# A nanobody interface with an HTH LytTR-type domain-containing protein

The target was an HTH LytTR-type domain-containing protein: MMNVGLEERGVYEDLNPYETYFFKIGAHGLVCFHGRNYSIKQRLSAEQTSKLISDPRFYRISTNCYVNLTQVSEIRDNVVWFRDERHGIKTISVPRRNLEQLKRLIPSQRGKVTAGVN

The starting nanobody, numbered sequentially rather than by an antibody scheme: DVQLVESGGGLVQPGGSLRLSCAASGFTISSLIMSWFRQAPGKEREFIGAITGERGHKYYADSEKGRFTISRDNSKNTLYLQMNSLRPEDTAVYYCAAQYVDTYDDDDDEEYWGQGTLVTVSS

Modelled complex:
Amino acid sequence: MMNVGLEERGVYEDLNPYETYFFKIGAHGLVCFHGRNYSIKQRLSAEQTSKLISDPRFYRISTNCYVNLTQVSEIRDNVVWFRDERHGIKTISVPRRNLEQLKRLIPSQRGKVTAGVN
Amino acid sequence: DVQLVESGGGLVQPGGSLRLSCAASGFTISSLIMSWFRQAPGKEREFIGAITGERGHKYYADSEKGRFTISRDNSKNTLYLQMNSLRPEDTAVYYCAAQYVDTYDDDDDEEYWGQGTLVTVSS
Repeated sequence: MMNVGLEERGVYEDLNPYETYFFKIGAHGLVCFHGRNYSIKQRLSAEQTSKLISDPRFYRISTNCYVNLTQVSEIRDNVVWFRDERHGIKTISVPRRNLEQLKRLIPSQRGKVTAGVN
Repeated sequence: DVQLVESGGGLVQPGGSLRLSCAASGFTISSLIMSWFRQAPGKEREFIGAITGERGHKYYADSEKGRFTISRDNSKNTLYLQMNSLRPEDTAVYYCAAQYVDTYDDDDDEEYWGQGTLVTVSS
């Protein structure tokens, strides 16, 4: 079963990988992009993959997983939150050793870790 | 083996209140992200809000603030949506959804959806 969040007829035709929330690199160039309303696998060439992972908006949290720093809504505990007004939320857990650096890379998140926001 | 079943929909007059339930089976909702969505005729499905994790943090769409309250009862493995001051534009099919918190390990996302329950707000 292909999981395409854009199943509505006449809806979105293209994926902009630089606006995804996070992506996971699988075998043979297969990259799974997780965005506001989709989880889509696309096969990328080695050159395409290299350009993607080298972009400074992406922070590597594991061997195969990259988080888009420009899309983060909030970091709470060890979980990164991505929120969309219409499509809801997605999350991904982050290793504790990466957490402080990730928060420093997103200035708006530095003050929220101590406030206990509900 | 995972199942979400919404209930509590029906016909209600403008200004009325309704509480929807979403009974879960096959997993424990306190470890999941539980969300409510709705879809009005001819419109895209839209997010209402979510309750997450062991701590039960709540998030609401800005457009839904003030009239709707999400809650859960972990002992009954059930998610609730309390809707107050209902208006005709709240007429929609209401869905609950569940998802695991994704991990940095190589796991696929899995989303689970209920069948929906119809809420009609009309005089």

All structures and outcomes here were computed, and none was measured.

## The binder's CDR2 and CDR3

The first variant was K58E, at a CDR2 lysine with no stable contact to the target. The modeled complex suggested that binding was about the same as for the starting design, which remained the working design. The glutamate found no partner either, which probably explains why reversing the charge mattered so little.

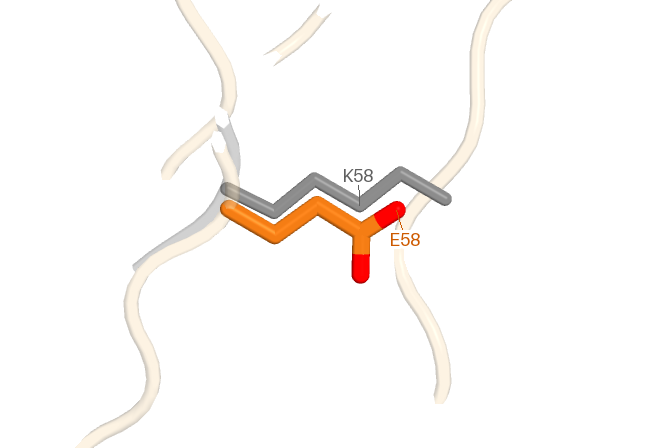
K58E, with the old side chain gray and the new one orange; target residues, blue in close-ups, are too distant to appear here. Here and below, any dashes link polar atoms that lie close in one sampled model; the discussion ignores those that don't recur across predictions.

In A50Q+Q99Y+V101H+Y104I, CDR2's A50 had grazed target I89. In CDR3, Q99 had hydrogen-bonded to the target I89 backbone, V101 had rested on target V79, and Y104 had covered target I61, S62, V94 and P95. With these mutations introduced, the predicted verdict was severe impairment, and they were dropped. The variant could not be placed reliably on the target, so the contacts identify no culprit.

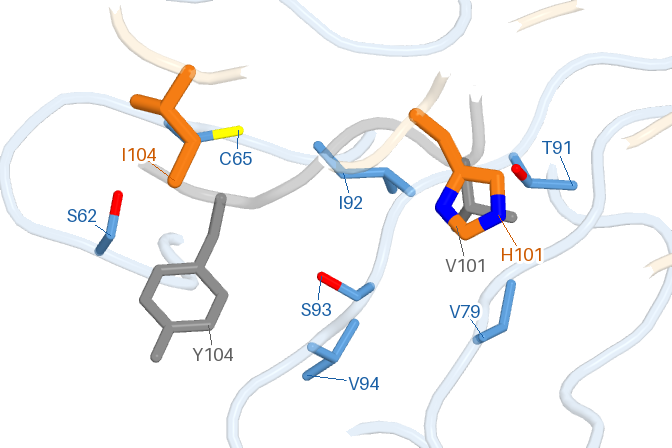
Y104I and V101H laid onto the earlier design's pose, with target S62, C65, V79 and T91 through V94.

A50V+D107E changed the same alanine beside target I89, plus a CDR3 aspartate that brushed target K24. What the pair did to predicted binding was weaken it greatly, and it was discarded. Again no dependable pose emerged. Position 50 may have little room, but neither mutation was tested alone.

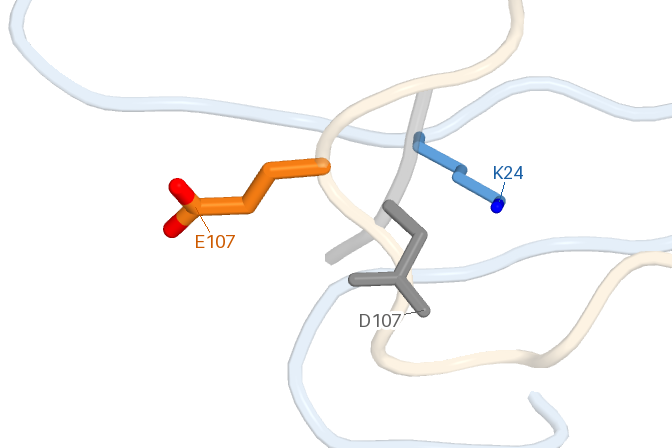
D107E beside target K24.

R55Y replaced a CDR2 arginine that formed a salt bridge with target D77. The model suggested no real change in binding, so R55 stayed. The tyrosine only skimmed target N118, implying that the salt bridge contributed little.

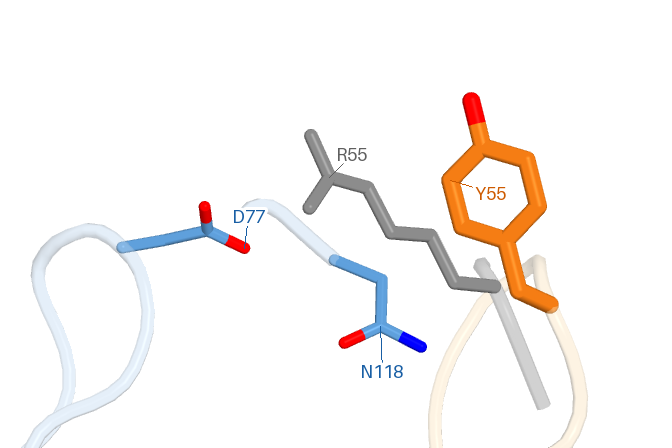
R55Y with target D77 and N118.

## Around target W81 and K90

Next came H57F+Q99R+D102I+E111P. CDR2's H57 had leaned on target R76. In CDR3, Q99 had bonded to the target I89 backbone, and E111 had just reached target K90. Binder D102 had lain against target F22 and I92, with a salt bridge to K24 and a main-chain hydrogen bond to S93. The computed verdict was improved binding, and this became the working design.

F57 now touched target W81 as well as R76. R99 kept its hydrogen bond and lay against target K90 despite their like charges, while binder D109 gained a salt bridge to that lysine. I102 gave up its salt bridge but retained the packing and backbone bond. Nonpolar side chains plausibly suit target W81 and the F22/I92 patch, though no single mutation can take the credit.

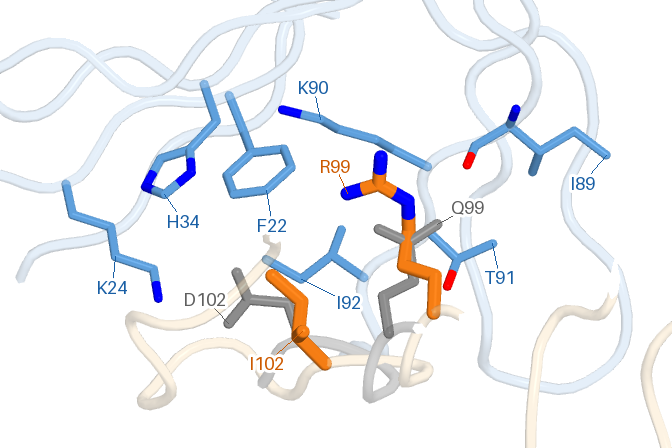
D102I and Q99R among target F22, K24, H34 and I89 through I92.

In F57W+Y59F+Y100F+D109G, F57 had contacted target R76 and W81, its CDR2 neighbor Y59 had contacted target R83 and I89, and CDR3's Y100 had no regular partner. D109 had hydrogen-bonded to target H34 and S39 besides pairing with K90. The predicted effect was much weaker binding, so the working design stood. W57 and F59 kept the same partners and F100 still had none, but G109 lost all the aspartate's contacts. That made D109G the leading suspect, although a few contacts elsewhere also disappeared.

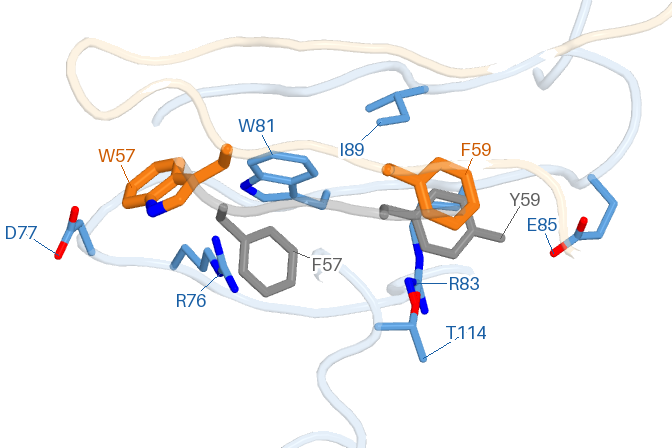
F57W and Y59F near target R76, W81, R83 and I89.

I33V+R55S shortened a CDR1 isoleucine lying on target I89 and T91, and an arginine that now only grazed target V117 and N118. The modeled complex suggested roughly unchanged binding, and neither mutation was kept. V33 held target I89 but lost T91, while S55 brushed target D77. Modest trimming here seemed tolerable.

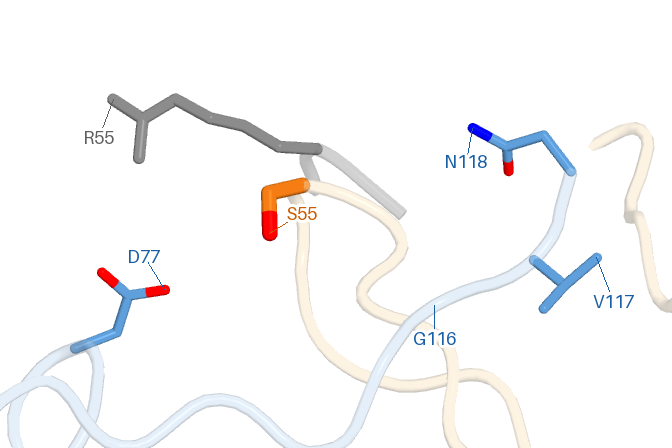
R55S with target D77, G116, V117 and N118.

D109S alone altered the CDR3 aspartate that engaged target H34, S39 and K90. The predicted verdict was impairment, so D109 stayed. Serine made no lasting contact, and binder D108 picking up target H34 did not make good the loss. Like glycine, serine probably lacked the charge and reach to hold this polar cluster.

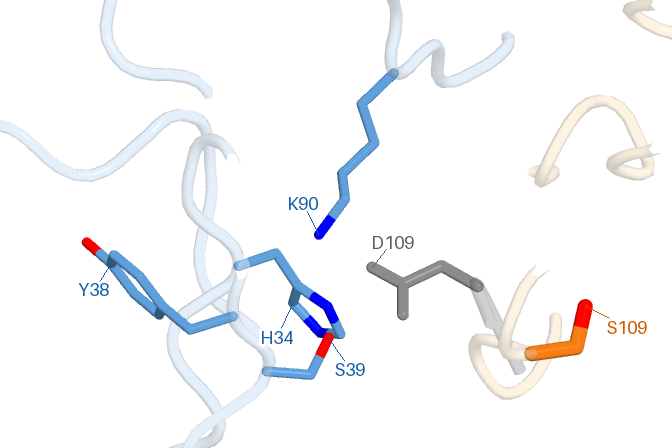
D109S facing target H34, Y38, S39 and K90.

I33W+F57Y enlarged I33, which sat on target I89 and T91, and added a hydroxyl to F57, beside target R76 and W81. What this did to modeled binding was weaken it sharply, and the pair was rejected. No trustworthy pose remained. Tryptophan may have crowded the interface, but its effect cannot be separated from the tyrosine's.

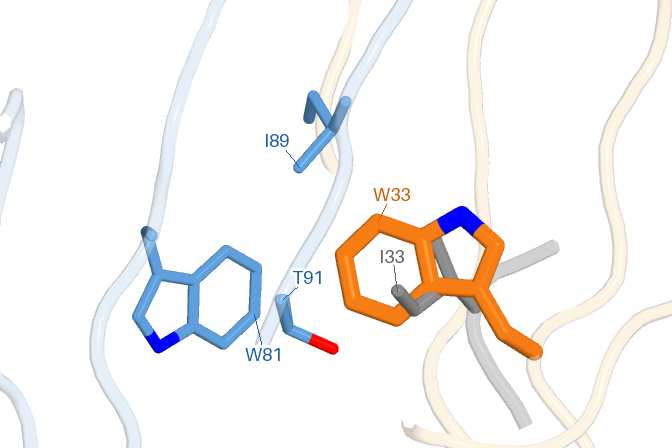
I33W with target W81, I89 and T91.

## The nonpolar patches at target I61, F22 and W81

I102L+Y104I changed two CDR3 residues. I102 had touched target F22 and I92, while Y104 had touched target I61, S62, C65 and P95 and made a backbone hydrogen bond to K24. The model suggested tighter binding, and both mutations entered the working design.

L102 kept its contacts and added another hydrogen bond to target S93. I104 retained target I61, S62 and P95 while losing C65 and the K24 bond. A compact aliphatic group may fit there better than a phenol ring, though this pair alone could not establish that.

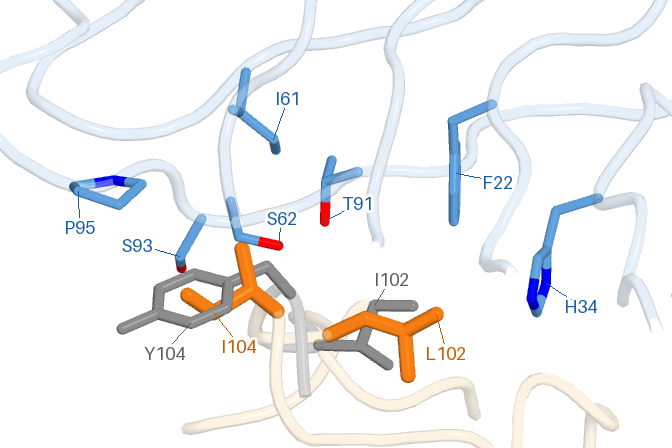
Y104I and I102L with target F22, I61, S62, S93 and P95.

A50Y+I104Q replaced the alanine at the edge of target I89 and the new isoleucine on target I61, S62 and P95. With both introduced, the computed verdict was weaker binding, and neither was retained. Y50 reached target W81 and I89, but binder Y59 lost target I89, and Q104 lost target I61. The tyrosine may have disturbed its neighbors, or glutamine may have been too polar for its patch.

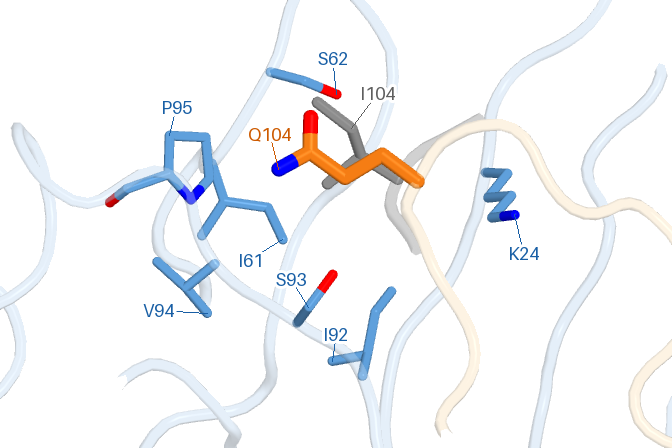
I104Q near target K24, I61, S62 and P95.

L102I put isoleucine back where leucine lay against target F22 and I92. This left predicted binding essentially as it was, so L102 stayed. Isoleucine covered the same residues and made main-chain bonds to target T91 and S93. With the two isomers apparently interchangeable, Y104I probably supplied the earlier gain.

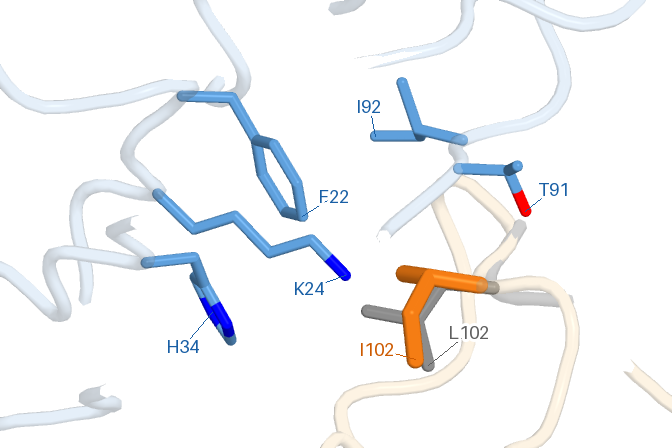
L102I with target F22, K24, H34, T91 and I92.

T52G removed a CDR2 side chain that pressed against target W81. The modeled complex suggested tighter binding, and the mutation was carried forward. G52 hardly reached target W81, but binder I33 now packed against that ring. Removing the threonine may have let the tryptophan settle against a more hydrophobic partner.

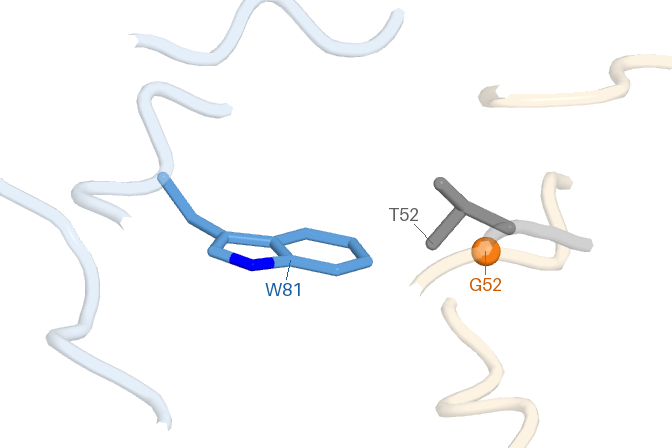
T52G beside target W81.

## CDR3 near target K24 and S93, and the CDR2 edge

In R55S+L102I, R55 by now had no persistent contact, while L102 lay on target F22 and I92 and bonded through its backbone to T91 and S93. The predicted verdict was no appreciable change, so the working design stood. S55 grazed target D77, and I102 preserved the leucine's interactions. New contacts elsewhere, including binder F57 with target E74, brought no evident benefit.

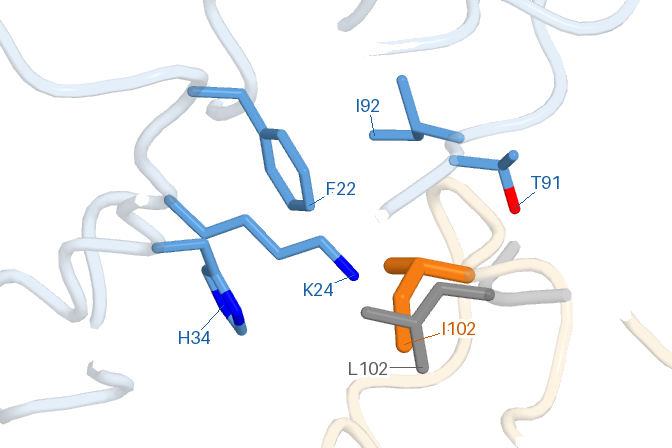
L102I in this variant, surrounded by target F22, K24, H34, T91 and I92.

D105E lengthened a CDR3 aspartate in marginal contact with target K24. Computed binding stayed about where it was, and the mutation was not adopted. The glutamate's contact was equally faint, so the extra reach apparently bought nothing.

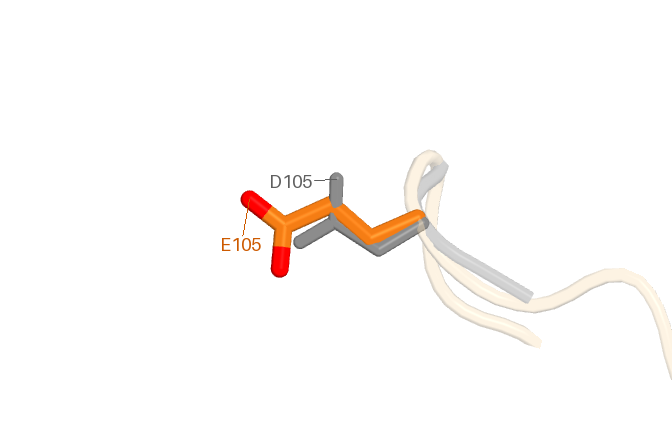
D105E, with no target residue near enough to be drawn.

T103R changed a CDR3 threonine whose backbone hydrogen-bonded to target K24. The model suggested similar binding, and T103 remained. Arginine lost that bond and merely skirted target K24 and S93, so the bond was probably dispensable.

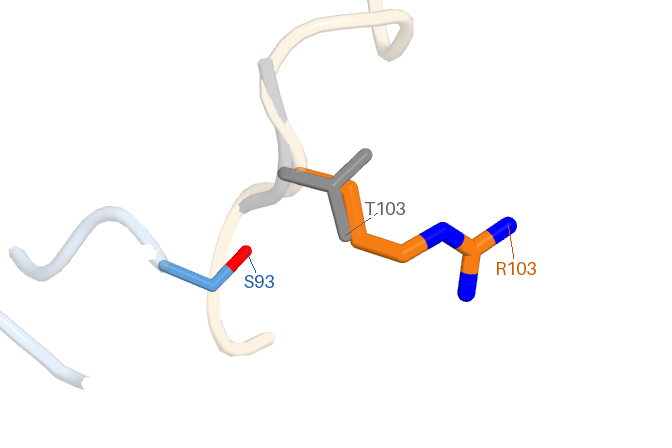
T103R next to target S93.

L102A cut back the leucine that rested on target F22 and I92 and paired through its backbone with T91 and S93. The predicted verdict was improvement, and alanine joined the working design. A102 kept all those interactions, while binder V101 gained packing against target T91 and I92. Binder T103 and D106 lost backbone bonds to target K24. A smaller side chain may have let the loop sit closer to the target strand, which would also fit the similar behavior of the equally bulky leucine and isoleucine.

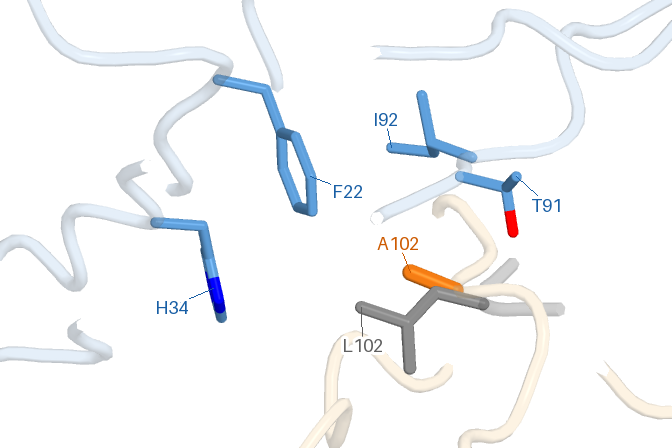
L102A with target F22, H34, T91 and I92.

## The whole interface

The best design carried T52G+H57F+Q99R+D102A+Y104I+E111P. It had a confidently modeled interface and was predicted to bind far better than the starting nanobody.

Its sequence: DVQLVESGGGLVQPGGSLRLSCAASGFTISSLIMSWFRQAPGKEREFIGAIGGERGFKYYADSEKGRFTISRDNSKNTLYLQMNSLRPEDTAVYYCAARYVATIDDDDDEPYWGQGTLVTVSS

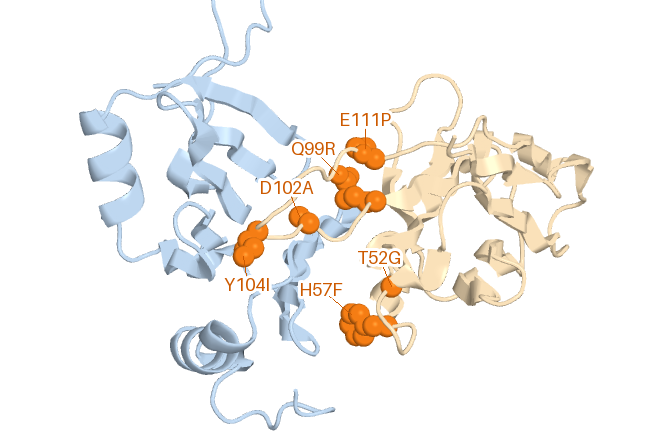
The final complex, with the target pale blue, the binder pale orange and side chains that differ from the start as orange spheres.

The predictions favor a CDR3 whose backbone pairs with target T91 and S93, with a small alanine at binder position 102 and valine packing beside it at 101. They favor a compact hydrophobic residue at 104, against target I61 and P95, and aspartate at 109 for target H34, S39 and K90.

Around target W81, the preferred arrangement was glycine at binder position 52, a medium aliphatic residue at 33 and phenylalanine at 57, although F57 arrived together with R99 and P111 and was never isolated. Binder framework residues F37, E44, F47, D62 and S63 contacted target E85 through G88, but were never varied.

The predictions argue against removing the binder's carboxylate at 109. Less certainly, because the evidence came from combined mutations, they disfavor enlarging A50, tryptophan at 33 and glutamine at 104. The substitutions tried at binder positions 55, 58, 103 and 105 made little predicted difference.